Designing a nanobody against a Sarcina ATP cone protein

The target was an ATP cone domain-containing protein from Sarcina, possibly a single domain of it.

Target sequence: MQVRKRNGFIRNFKTIKIEHSIINSANDVGIFLTESDIKLLVHEILYMITKVHKDSLSRVISTYELKGMVYCALINEGFSEVAESYMDIAFRKYS

The site combined helical residues (S36, D37, L40, E44, N76, E77, S80 and E81) with loop residues (G30, I31, F32, T34, G78 and F79), a mix of acidic, polar and hydrophobic groups. The binder was a 113-residue nanobody, numbered sequentially rather than by an antibody scheme.

Starting nanobody: DVQLVESGGGLVQPGGSLRLSCAASESIESINALAWYRQGPGEQRELVAVIRSGRPNVYADSVKGRFTISRDNAKNMVYLLMSNLRPEDTAVYYCNRRGYNPWGQGTQVTVSS

All structures and binding outcomes here were computed, not measured. Each mutant was compared with the parent sequence, the best design up to that point. Substitutions always refer to the nanobody.

Mutant 1. R55V replaced an arginine in CDR2 whose partners were unknown, since the starting nanobody could not be placed reliably on the target. Predicted binding was reduced. The mutant also lacked a reliable placement, so contacts offered no explanation.

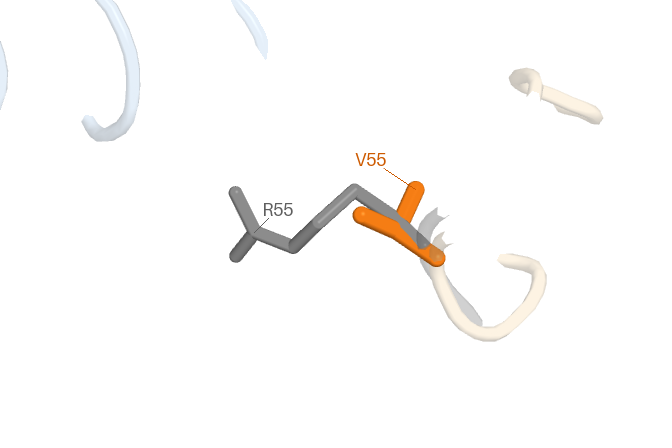
R55V, with the old binder laid onto the new pose and no target residue near enough to draw; close-ups show old side chains in gray, new ones in orange and target residues in blue. Here and below, any dashes link polar atoms that lie close in one sampled model; the description keeps to bonds found in a majority of the models.

Mutant 2. V50D exchanged a hydrophobic CDR2 residue, also without known partners, for an acidic one. The result was a predicted loss. Added negative charge may suit this acidic site poorly, though the complex remained too uncertain to tell.

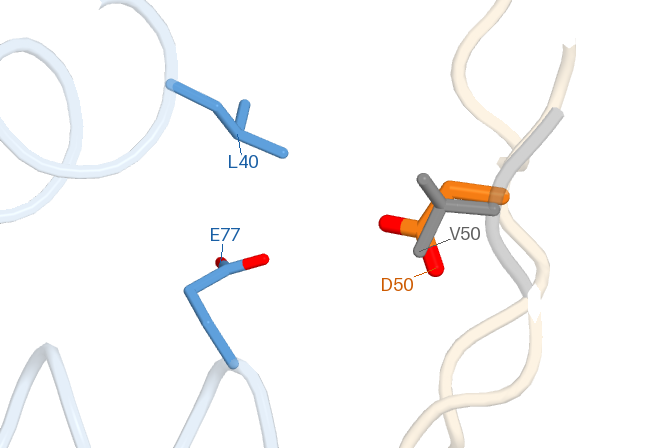
V50D beside target L40 and E77.

Mutant 3. A33V/R55N/R98A altered all three CDRs at positions with no established contacts. Predicted binding was essentially unchanged, and the starting sequence was kept. Without a settled binding mode, this said little about either arginine.

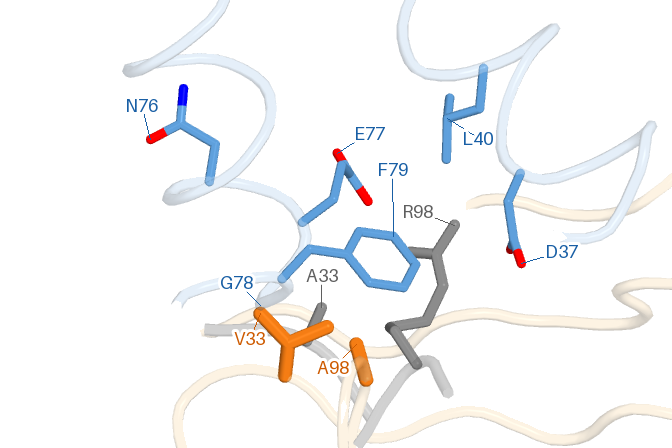
R98A and A33V with target D37, L40 and N76 to F79.

Mutant 4. Y100I swapped a CDR3 tyrosine, its partners likewise undefined, for an aliphatic side chain. It made no real predicted difference, and the nanobody's position stayed uncertain.

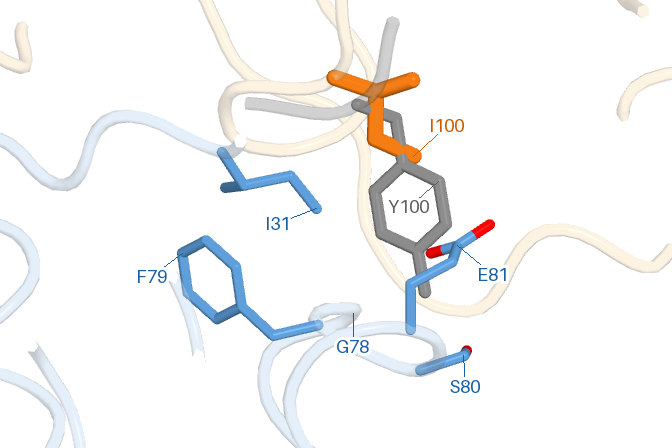
Y100I near target I31, S80 and E81.

Mutant 5. V58Y put a large aromatic ring in place of a CDR2 valine with no known contacts. This brought a predicted gain and became the parent sequence. The nanobody now had a credible placement, with Y58 resting against the target's L40. The ring probably covered that hydrophobic side chain better than the short valine could.

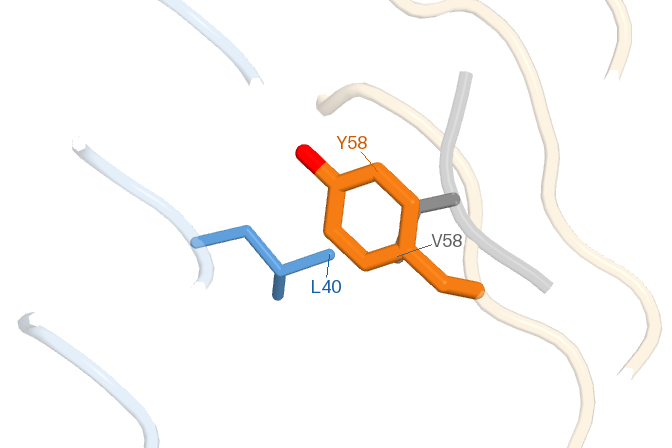
V58Y next to target L40.

Mutant 6. R52Y/R55G/Y58D changed CDR2 residues that held the target's E77 (R52, by a salt bridge), E44 and N76 (R55) and L40 (Y58). The mutant was predicted to bind more weakly, and its placement became unreliable. Removing positive charges and putting an acid beside a leucine were both plausible causes, but could not be separated.

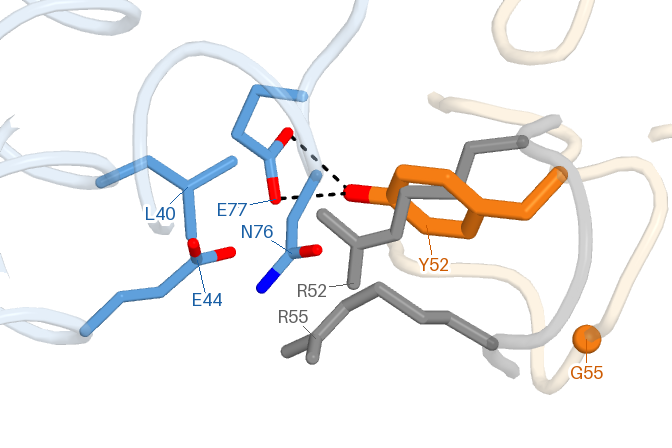
R52Y and R55G with target L40, E44, N76 and E77.

Mutant 7. E29S/R52H/G54T replaced R52, which lay against the target's E77 and paired with its charge, along with CDR1 and CDR2 residues that had no lasting contacts. Predicted binding was improved, making this the parent sequence. H52 stayed against E77 and hydrogen-bonded to the target's N76 backbone, while the nanobody's R55 picked up a salt bridge to E77. S29 and T54 made no consistent contacts. The rearrangement may have helped, as may shedding the negative charge of E29, but no substitution was tested alone.

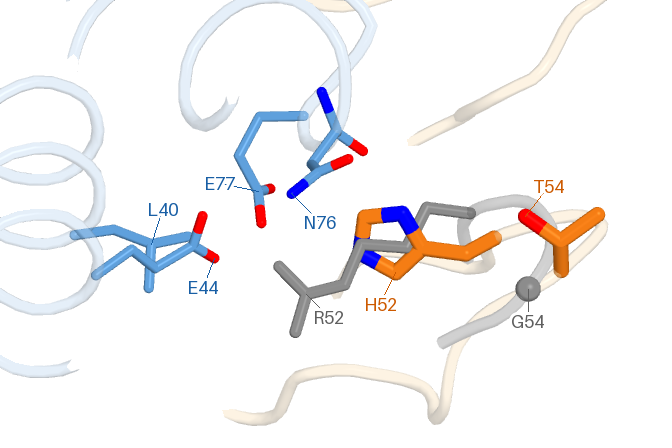
R52H and G54T near target L40, E44, N76 and E77.

Mutant 8. Y58N substituted a small amide for the ring lying on the target's L40. A predicted loss followed. N58 still reached L40, but presumably offered it less nonpolar surface.

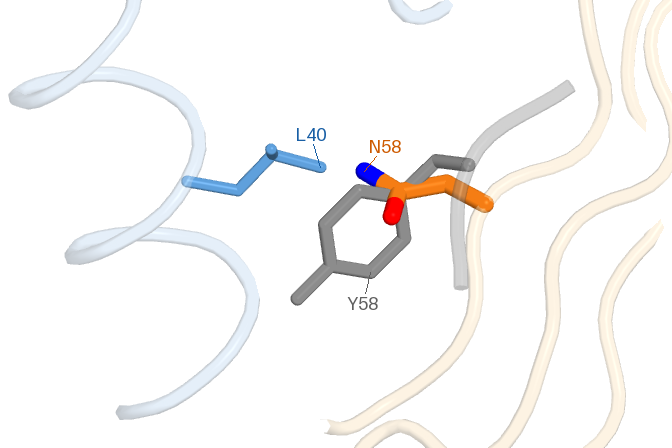
Y58N beside target L40.

Mutant 9. G99L added a side chain to a CDR3 glycine that only grazed the target's I31 and F32. Predicted binding held roughly level, and the parent sequence stayed. L99 met the target's S80 and the nanobody's A33 met E77, but Y100 left the target's I31, so the changes may have cancelled.

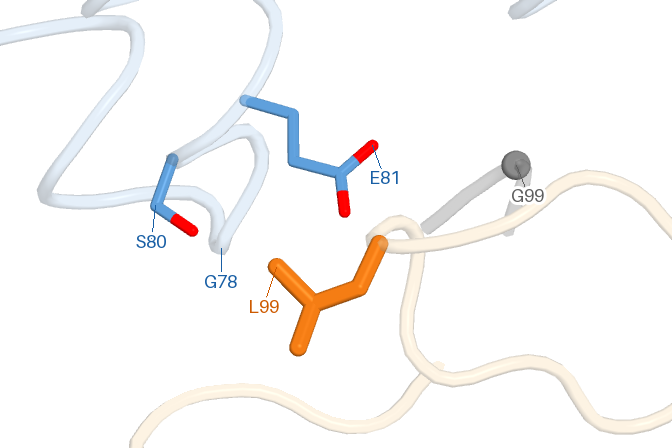
G99L near target G78, S80 and E81, with the old binder laid onto the new pose.

Mutant 10. R98K changed a CDR3 arginine that formed salt bridges with the target's D37 and E77, hydrogen-bonded to the E77 backbone and leaned on F79. The predicted loss was large, and no dependable complex remained. Lysine kept the charge, so arginine's broad, flat guanidinium group, which can donate hydrogen bonds in several directions, probably mattered.

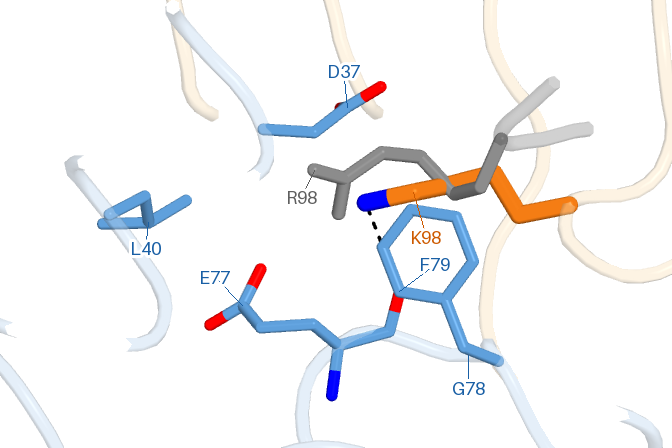
R98K among target D37, L40, E77, G78 and F79.

Mutant 11. Y58L placed a leucine where tyrosine had covered the target's L40. Predicted binding was sharply reduced, although L58 still touched L40 and the nanobody's Y100 gained a hydrogen bond to the target's E81. Hydrophobicity alone seemed insufficient, but the contacts did not explain why leucine fared worse than asparagine.

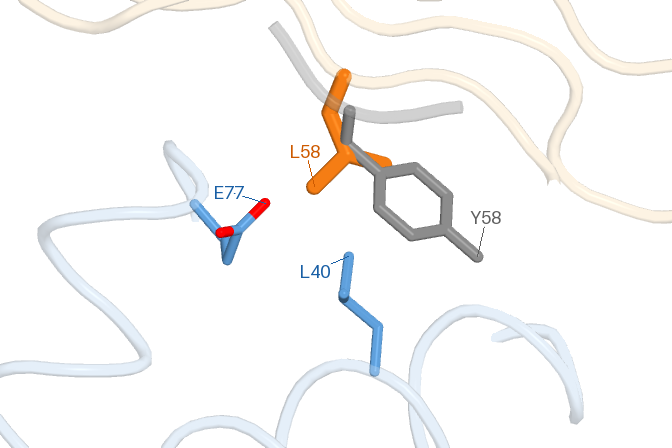
Y58L with target L40 and E77.

Mutant 12. V50F enlarged a valine that just brushed the target's E77. This mutant was predicted to bind more weakly. F50 pressed against the target's L40 and E77, while the nanobody's H52 lost its packing against E77 and R55 its salt bridge there. The ring apparently crowded out useful neighbors.

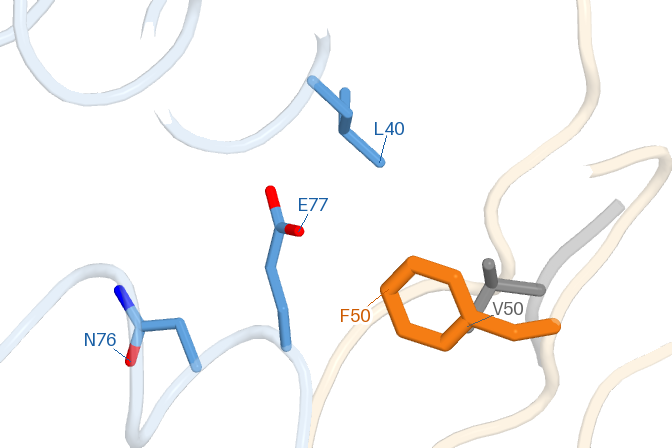
V50F near target L40, N76 and E77.

Mutant 13. Y58R/G99A/Y100R replaced the tyrosine on the target's L40, the glycine skimming I31 and F32, and the tyrosine against I31 and E81. Together they gave a predicted loss. R58 kept L40 and formed salt bridges with the target's E44 and E77, A99 lightly touched the I31 to T34 loop and D37, and R100 kept I31 while pairing with E81. However, the nanobody's H52 lost its bond to the N76 backbone. That bond or the Y58 ring may have outweighed the new charge pairs.

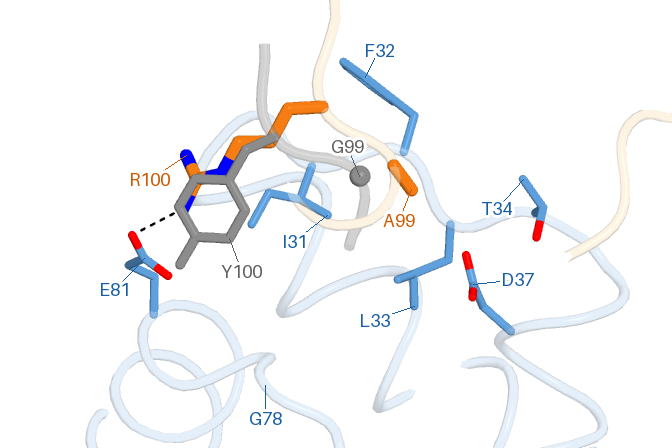
Y100R and G99A with target I31 to T34, D37, G78 and E81.

Mutant 14. Y100W enlarged the aromatic residue lying against the target's I31 and E81. Predicted binding was about the same, and the substitution was not kept. W100 found no stable partner, while the nanobody's R97 formed a salt bridge with E81, perhaps compensating.

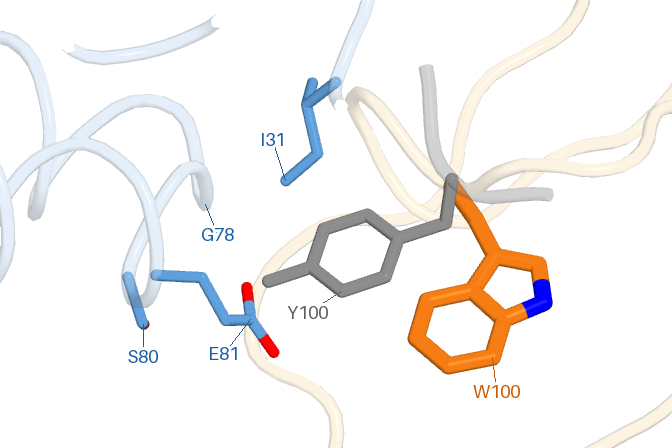
Y100W near target I31, G78, S80 and E81.

Mutant 15. R55G/Y58N/G99S removed the arginine that bridged to the target's E44 and E77, the ring on L40, and the glycine near I31 and F32. Predicted binding was reduced. G55 had no lasting contact and N58 only faint ones, though S99 touched the target's L33 and hydrogen-bonded to D37. The nanobody's H52 traded its N76 backbone bond for one to E77, and Y100 bonded to E81. These additions apparently could not offset the CDR2 losses; Y58N had already been unfavorable alone.

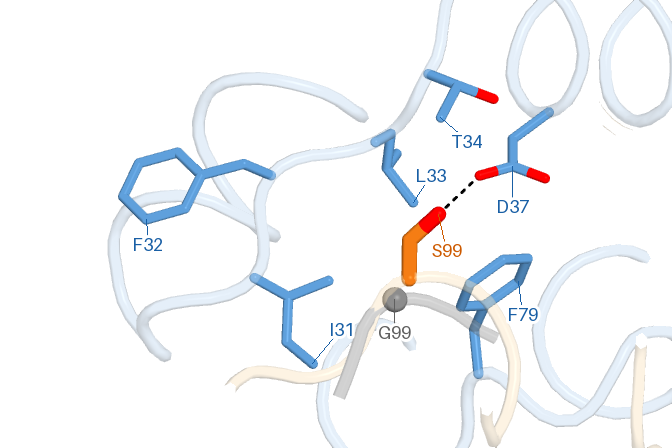
G99S beside target I31 to T34, D37 and F79.

Mutant 16. Y100R, on its own, replaced the tyrosine touching the target's I31 and E81. It produced a large predicted gain and became the parent sequence. R100 stayed against I31, formed a salt bridge with E81, and hydrogen-bonded to the target's S80 and G78 backbone. The nanobody's framework W103 also settled against the target's F32. Arginine likely suited this spot by combining a nonpolar stem with a charged, hydrogen-bonding tip. The loss in mutant 13 therefore seemed to depend on the accompanying substitutions.

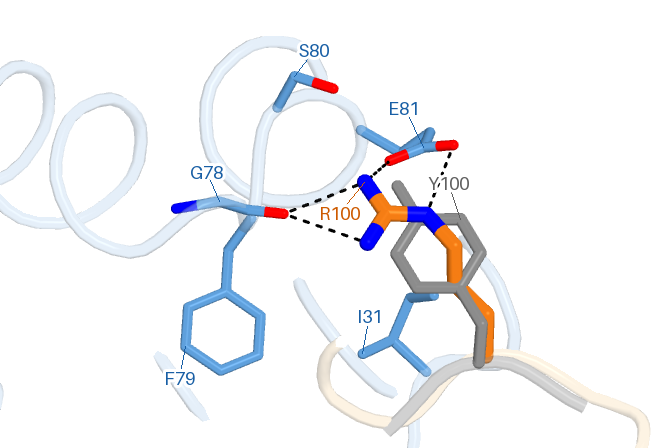
Y100R with target I31 and G78 to E81.

Mutant 17. R98K, now in the R100 background, replaced the arginine holding the target's D37 and E77 and lying along G78 and F79. The mutant was predicted to bind more weakly. K98 kept the salt bridges, the E77 backbone bond and F79, but not G78. In the nanobody's framework, Y37 lost its hold on the target's D37, and L47 exchanged its backbone hydrogen bond to S36 for packing against T34 and S36. Lysine again seemed an imperfect fit, this time unsettling nearby contacts.

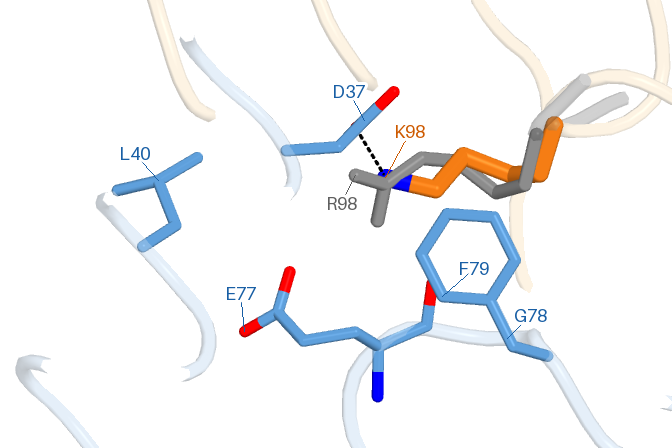
R98K with target D37, L40 and E77 to F79.

The best design overall was mutant 16, carrying E29S/R52H/G54T/V58Y/Y100R. It had a confidently modelled interface and was predicted to bind much more tightly than the starting nanobody.

Final nanobody: DVQLVESGGGLVQPGGSLRLSCAASESISSINALAWYRQGPGEQRELVAVIHSTRPNYYADSVKGRFTISRDNAKNMVYLLMSNLRPEDTAVYYCNRRGRNPWGQGTQVTVSS

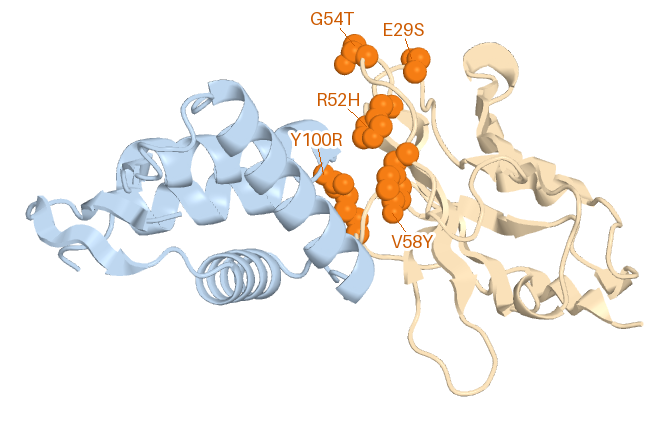
The final complex, with the target in pale blue, the nanobody in pale orange and side chains that differ from the start as orange spheres.

For this target, the predictions favored arginines at the acidic patches: nanobody R98 between the target's D37 and E77, R100 at E81 and R55 at E44. They preferred tyrosine at position 58 over the target's L40. H52 reached the target's N76 backbone, although its benefit was never isolated. Support came from the nanobody's G99 backbone bonding to the target's F32, and from framework residues Y37 (at T34 and D37), L47 (at S36) and W103 (at F32).

The predictions argued against lysine at nanobody position 98, asparagine or leucine at 58, and an acid or bulky ring at 50. Extra bulk from leucine at 99 or tryptophan at 100 brought no predicted benefit. Overall, they favored positive charge placed where it could also make hydrogen bonds, while preserving the tyrosine on L40 and the surrounding backbone contacts.